Scientist: How does a small helical binder grip a surface where exposed leucine and tyrosine sit among acidic and basic side chains? It has to cover the greasy parts without stranding the charges. The target is a CSN8/PSMD8/EIF3K domain-containing protein from Bilateria, possibly just one domain of it.

Target: MITDTGNIRKLAEDLEKQELDAPGGIPTSQVYAQLLAVYLYQNDLCNAKYLWKRIPQNVKNSHAELACIWKVGQKMWQRDFPGVYTALTVDWSENVGYIMQALLGKLSCDWYLWQVQSEELRMK

Starting minibinder, 66 residues: SEMEELMEEFKEHLEEYMELMKEAKKGPSPSILFKIKKKALIMGSVMIMIKEVMEEEASGGSFSNQ

Modelled complex:
């Protein structure tokens, strides 16, 4: 029953340090992928979008997983929740997969809360 | 508009950046310097977004590719 929110926050800070310390300001694609996924888990869609914009195009082209992660973020930004679940149906790398599984669990809980809130509004 | 929203977004980050620089002058620390560098990355991202909106308006194109 204990959430891993504290571990994800520490991971986000470590990944941010790795980006800032990277030679030429360009970390590995693994750092980009994990950081993008962590921002989505935190529902920090602004930082996810900021990160996506600054990732060099050649890195995006050479690492298709980045676009898959961003597809999840695009669906979240659009509030297309069925689309989010479809986008999560991908064979993630090991380093990204556990973050995306945590995101799926968190979104399933938020979806339930949204349905409860919608029922309350209908009863007005 | 999208451009007005992006310019306000940039202004807000710039104000935060300037406050961090002011704090760094009082006593730099690894934590303050990290925040300054992070803010600079964010501002760079917003500038890219502004450039993209300007290019979309100049091209007159309505095709979405992202």
């Amino acid at each position: 029953m204990i959430t891993d929110t504290g571990n994800i926050r520490k991971l986000a800070e470590d990944l941010e340090k790795q980006e800032l310390d990277a030679p030429g300001g360009i970390p590995t694609s693994q750092v980009y992928a994990q950081l993008l996924a962590v921002y989505l888990y935190q529902n920090d869609l602004c930082n996810a979008k900021y990160l996506w914009k600054r990732i060099p195009q050649n890195v995006k082209n050479s690492h298709a997983e980045l676009a898959c992660i961003w597809k999840v973020g695009q669906k979240m930004w659009q509030r297309d929740f069925p689309g989010v679940y479809t986008a999560l149906t991908v064979d993630w790398s090991e380093n990204v997969g556990y973050i995306m599984q945590a995101l799926l669990g968190k979104l399933s809980c938020d979806w339930y809360l949204w349905q409860v809130q919608s029922e309350e509004l209908r009863m007005k | 508009s999208e451009m007005e929203e992006l310019m306000e977004e940039f202004k807000e980050h710039l104000e935060e950046y300037m406050e961090l620089m002011k704090e760094a002058k009082k006593g730099p620390s690894p934590s303050i310097l990290f925040k300054i560098k992070k803010k600079a990355l964010i501002m760079g991202s917003v500038m890219i977004m502004i450039k993209e909106v300007m290019e979309e308006e100049a091209s007159g194109g309505s095709f979405s590719n992202q």

Colleague: Every structure and binding effect we discuss is predicted rather than measured. Mutations are always in the binder, and each candidate is built on and compared with the current lead.

Scientist: Binder Glu9, on helix 1, hydrogen-bonds to target Tyr50, and binder Val46, on helix 2, rests against that ring. What do Glu9 to His and Val46 to Ile do to complex formation?

Colleague: It is predicted to be disfavoured, with no reliable pose. Either mutation might disturb the fit around the tyrosine.

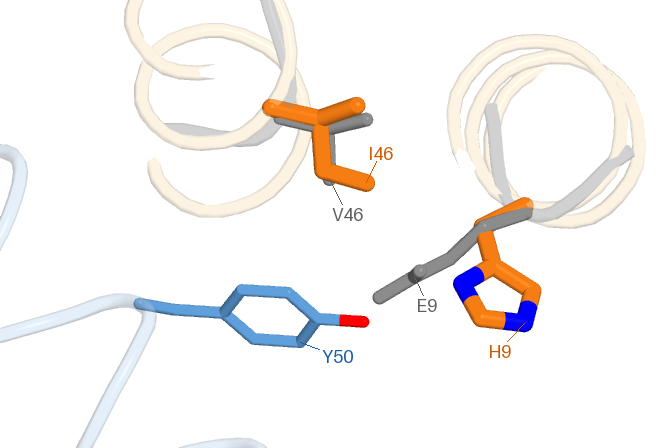
Val46 to Ile and Glu9 to His near target Tyr50, with old side chains gray, new ones orange and target residues blue. Each close-up shows one of several predicted models, with close polar atoms joined by dashes; the text follows the consensus of the predictions, so the two can differ.

Scientist: Binder Lys38 pairs with target Glu16 and hydrogen-bonds to Tyr39, while binder Met49 touches target Lys49, Tyr50 and Lys53. Any penalty from Lys38 to Asn with Met49 to Glu?

Colleague: None predicted, and no bonus, so the starting design stays. Both positions lose steady contact, but the binder sits differently, which may compensate.

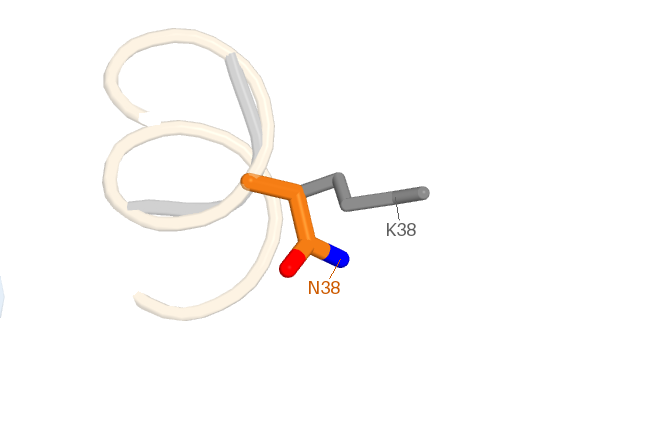
Lys38 to Asn, with the old binder laid onto the new pose.

Scientist: Tighter or looser after Leu14 to Met and Phe34 to Tyr? Leu14 has no steady target contact; Phe34 lies against target Glu16, Lys17 and Leu20.

Colleague: Looser in the prediction, with no dependable pose. The added hydroxyl may be awkward to bury, though Met14 could also be responsible.

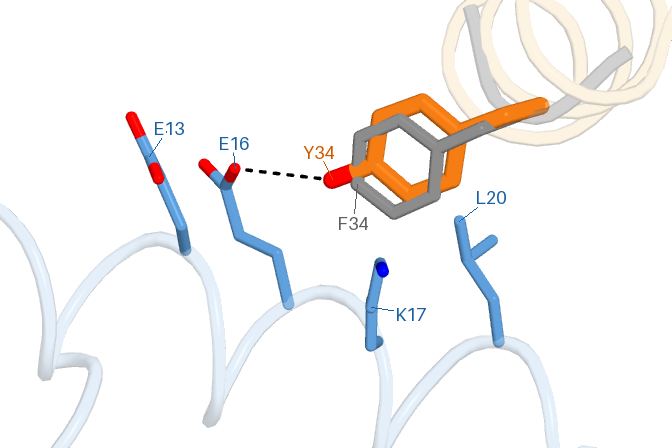
Phe34 to Tyr beside target Glu16, Lys17 and Leu20.

Scientist: Binder Leu41 contacts target Glu19, Leu20 and Arg54. Predict the outcome of Leu41 to Lys with Phe34 to Leu.

Colleague: Complex formation is expected to suffer, and the placement is uncertain. Losing a ring and adding a charge probably weakens the nonpolar cover over target Leu20.

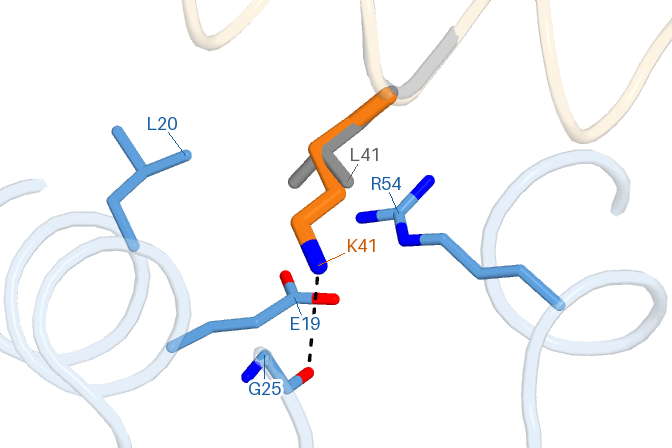
Leu41 to Lys near target Glu19, Leu20 and Arg54.

Scientist: Any penalty from Glu9 to Trp alone, replacing a partner of target Tyr50?

Colleague: Yes, a predicted penalty, and no trustworthy pose. Tryptophan is bulky and cannot accept a hydrogen bond as glutamate does, which may explain it.

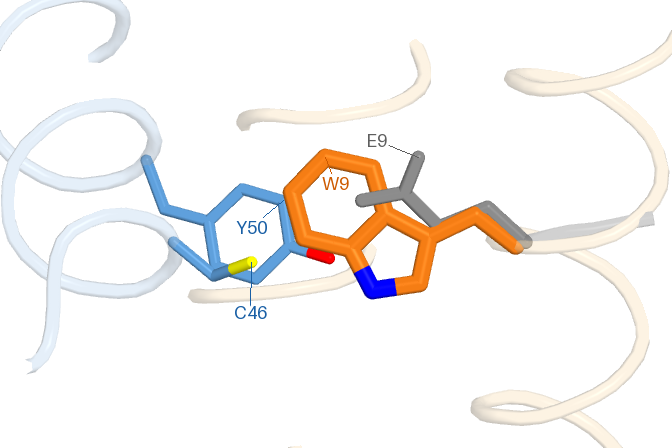
Glu9 to Trp, overlaid on the earlier pose near target Cys46 and Tyr50.

Scientist: Tighter or looser after Lys38 to Arg and Gln66 to Asn? The lysine engages target Glu16 and Tyr39; the terminal glutamine has no steady partner.

Colleague: Predicted tighter, making this the current lead. Arg38 keeps those contacts, touches target Leu20 and hydrogen-bonds to target Asn47, though it remains near the positive target Arg54. Binder Asn66 hydrogen-bonds to target Lys49. Arginine's broad tip plausibly reaches more partners, but either mutation could contribute.

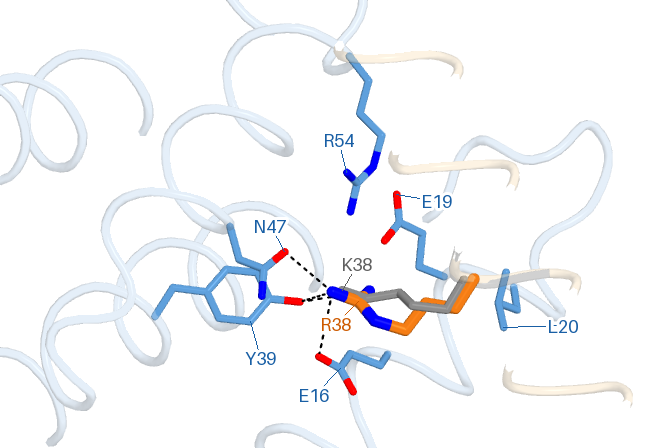
Lys38 to Arg among target Glu16, Leu20, Tyr39, Asn47 and Arg54.

Scientist: Binder Lys37 leans on target Leu20, and binder Glu52 forms a salt bridge with target Lys53. How do Lys37 to Arg and Glu52 to Asp affect complex formation?

Colleague: It is predicted to be favoured, and both carry forward. Asp52 keeps the bridge. Arg37 still touches target Leu20, adding a hydrogen bond to its backbone and a salt bridge with target Asp21. Those additions may explain the gain, though neither mutation is tested alone.

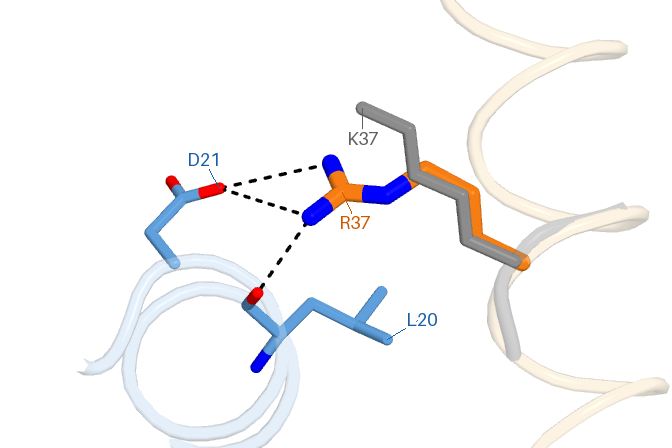
Lys37 to Arg beside target Leu20 and Asp21.

Scientist: Any penalty from Ser31 to Asp, at a helix 2 position without steady target contact?

Colleague: None; it's a predicted bonus, and it joins the current lead. Asp31 has no steady partner either, so contacts don't explain this.

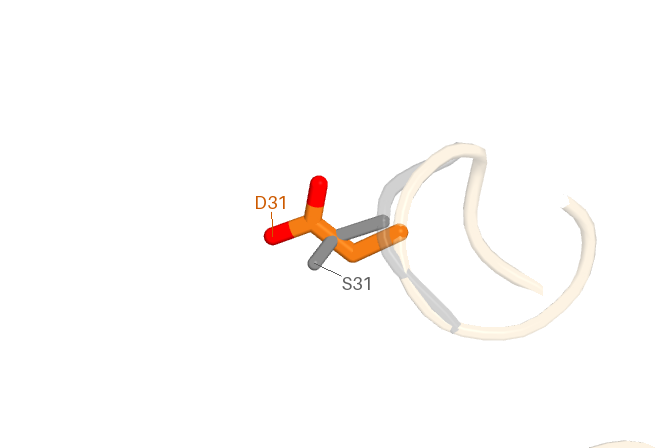
Ser31 to Asp, with no target residue nearby.

Scientist: Tighter or looser after Lys11 to Met and Met54 to Ala? They sit on helices 1 and 2, neither steadily touching the target.

Colleague: Tighter as modelled, so both are kept. No contacts appear; an effect on the binder's own helices is only a guess.

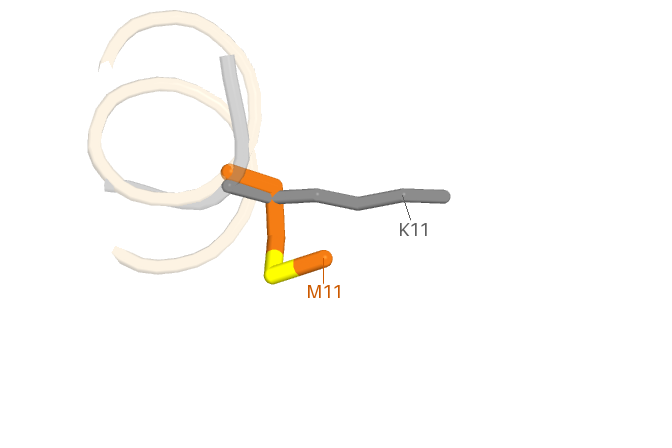
Lys11 to Met, with no target residue nearby.

Scientist: Predict the outcome of Pro28 to Ala with Asn65 to Asp, both at loop positions lacking target partners.

Colleague: Complex formation is predicted to be about unchanged. Neither replacement finds a partner, and neither is kept.

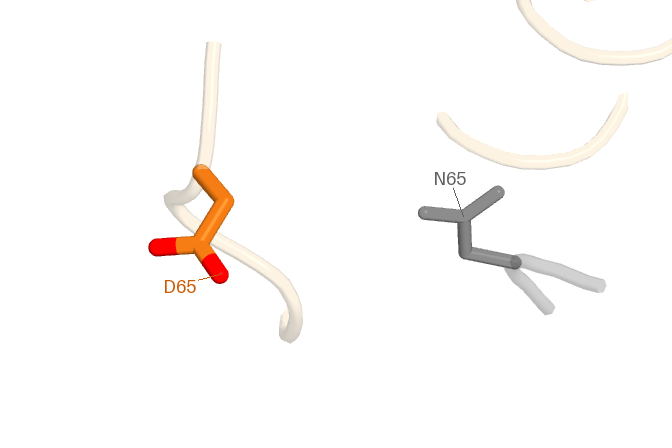
Asn65 to Asp, with the old binder laid onto the new pose.

Scientist: Any penalty from Glu9 to Trp with Phe34 to Ile, changing contacts to target Tyr50 and Leu20 respectively?

Colleague: Yes, a large predicted one, with no convincing pose. Both patches are probably disturbed at once.

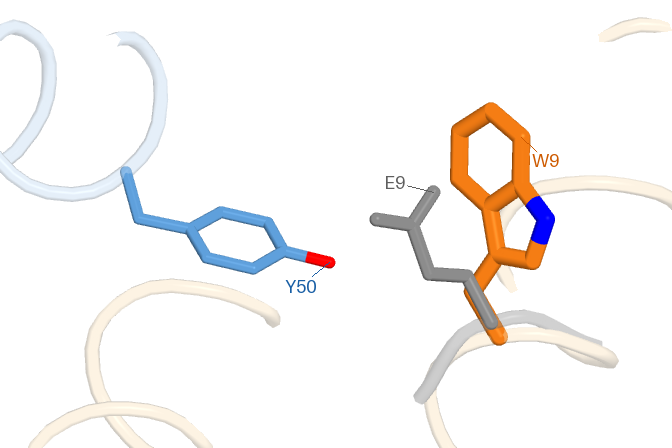
Glu9 to Trp, overlaid on the earlier pose near target Tyr50.

Scientist: Tighter or looser after Asn65 to Asp alone, in that unengaged tail?

Colleague: Neither, really, by prediction. The added charge finds no steady partner, and the current lead stands.

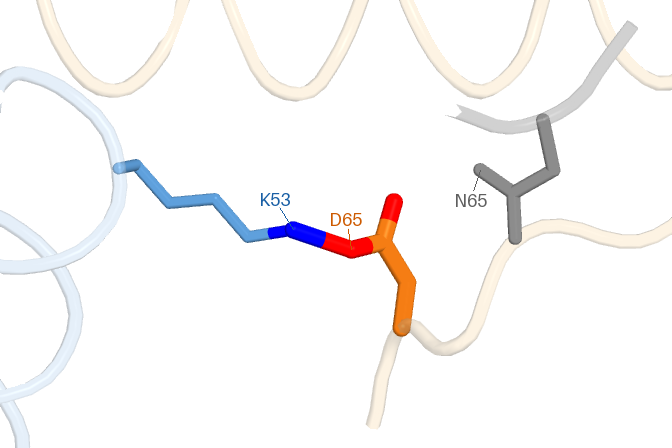
Asn65 to Asp near target Lys53, with the old binder laid onto the new pose.

Scientist: Binder Arg38 bonds to target Glu16, Tyr39 and Asn47, and joins binder Leu41 against target Leu20. What do Arg38 to Gly and Leu41 to Val do?

Colleague: Complex formation is predicted to be strongly disfavoured, and the pose is unreliable. Glycine cannot make those side-chain bonds, valine has less reach, and both may destabilize the helix.

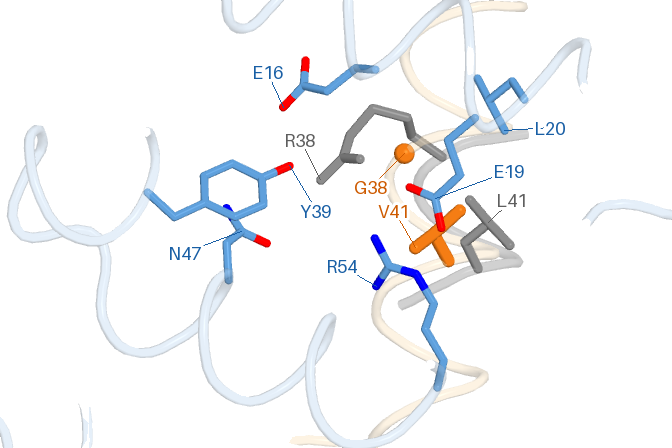
Arg38 to Gly and Leu41 to Val, overlaid on the earlier pose near target Glu16, Leu20 and Tyr39.

Scientist: Binder Arg37 holds target Leu20 and Asp21; binder Ser45 hydrogen-bonds to target Arg54 and the Tyr50 backbone. Any penalty from Arg37 to His with Ser45 to Arg?

Colleague: A heavy one is predicted, without a credible pose. Histidine probably forfeits the salt bridge, while arginine may crowd serine's niche and repel target Arg54.

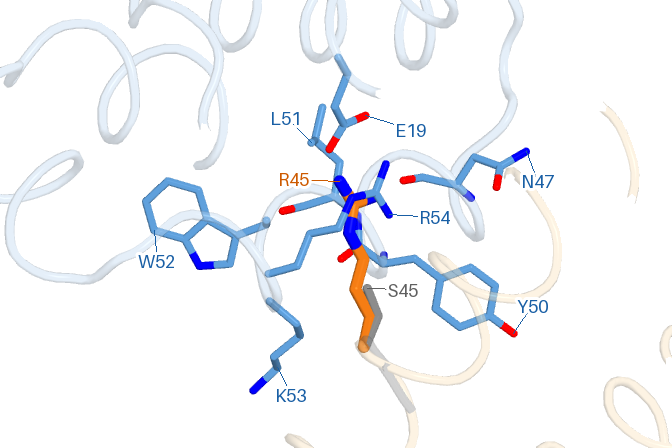
Ser45 to Arg, overlaid on the earlier pose near target Tyr50, Lys53 and Arg54.

Scientist: Tighter or looser after Arg37 to Glu and Leu41 to Phe, both at positions covering target Leu20?

Colleague: Far looser, as computed. Glu37 still touches that leucine but loses the backbone bond and the bridge to target Asp21. Phe41 keeps its predecessor's contacts and adds target Gly25, while binder Asp52 loses its bridge to target Lys53. Charge repulsion and extra bulk could both contribute.

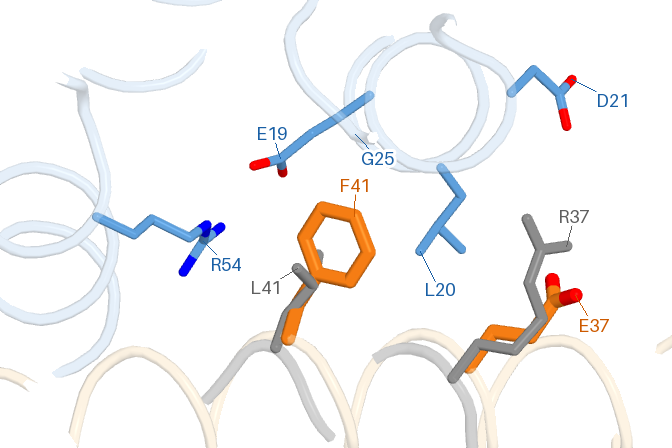
Leu41 to Phe and Arg37 to Glu near target Leu20, Asp21 and Gly25.

Scientist: In the current lead, Ile48 rests on target Arg54. Predict the outcome of Ile48 to His with Arg37 to Glu.

Colleague: Complex formation is expected to be strongly disfavoured. His48 still touches target Arg54, but Glu37 retains only its packing against target Leu20. Binder Arg38 gains a bridge to target Glu19 and loses its bond to target Asn47. An acid facing target Asp21 is again a likely culprit, though not isolated.

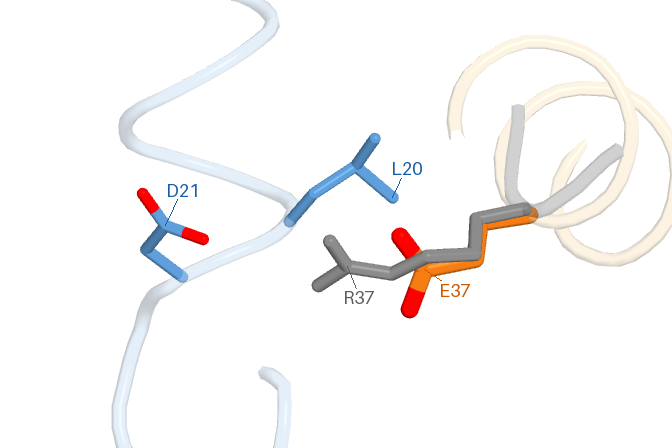
Arg37 to Glu beside target Leu20 and Asp21.

Scientist: Binder Glu9 and His13 both touch and hydrogen-bond to target Tyr50. Any penalty from Glu9 to Trp with His13 to Leu?

Colleague: Yes, a large predicted penalty, with no settled pose. The tyrosine presumably loses both polar partners on helix 1.

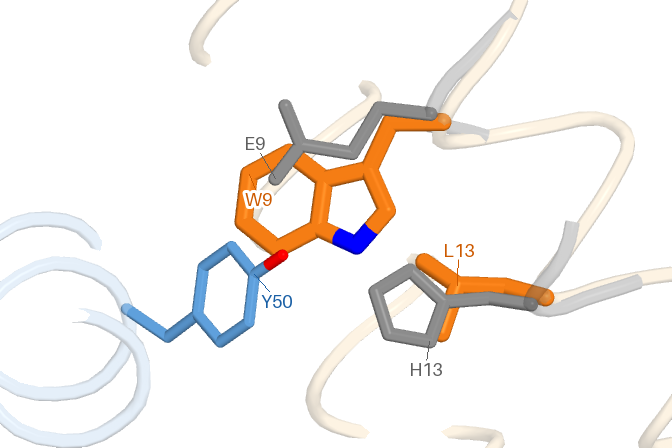
Glu9 to Trp and His13 to Leu, overlaid on the earlier pose near target Tyr50.

Scientist: Which candidate is best overall?

Colleague: The one combining Lys11 to Met, Ser31 to Asp, Lys37 to Arg, Lys38 to Arg, Glu52 to Asp, Met54 to Ala and Gln66 to Asn. It is predicted to bind far better than the start, with a confidently modelled interface, although Asn66's hydrogen bond no longer appears.

Its sequence: SEMEELMEEFMEHLEEYMELMKEAKKGPSPDILFKIRRKALIMGSVMIMIKDVAEEEASGGSFSNN

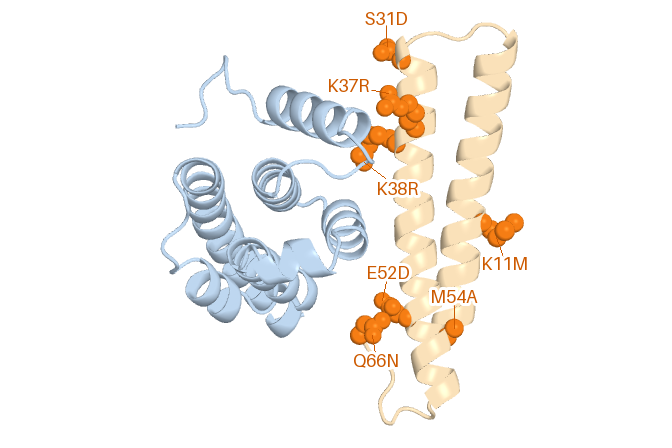
The final complex, with the target pale blue, the binder pale orange and mutated side chains as orange spheres.

Scientist: So what does this target want from a binder?

Colleague: The predictions favour covering two patches. Around target Tyr50, they favour hydrogen bonds from binder Glu9, His13 and a small Ser45, with nonpolar packing from Ile42, Val46 and Met49. Around target Leu20, they favour hydrophobic binder Phe34 and Leu41, with arginines at 37 and 38 reaching target Asp21 and Glu16. Binder Ile48 rests on target Arg54, and an acid at binder 52 meets target Lys53.

They argue against tryptophan at binder position 9. On evidence from paired mutations only, they also discourage an acid at 37, glycine at 38, a bulky positive residue at 45, and replacing Phe34 or Leu41.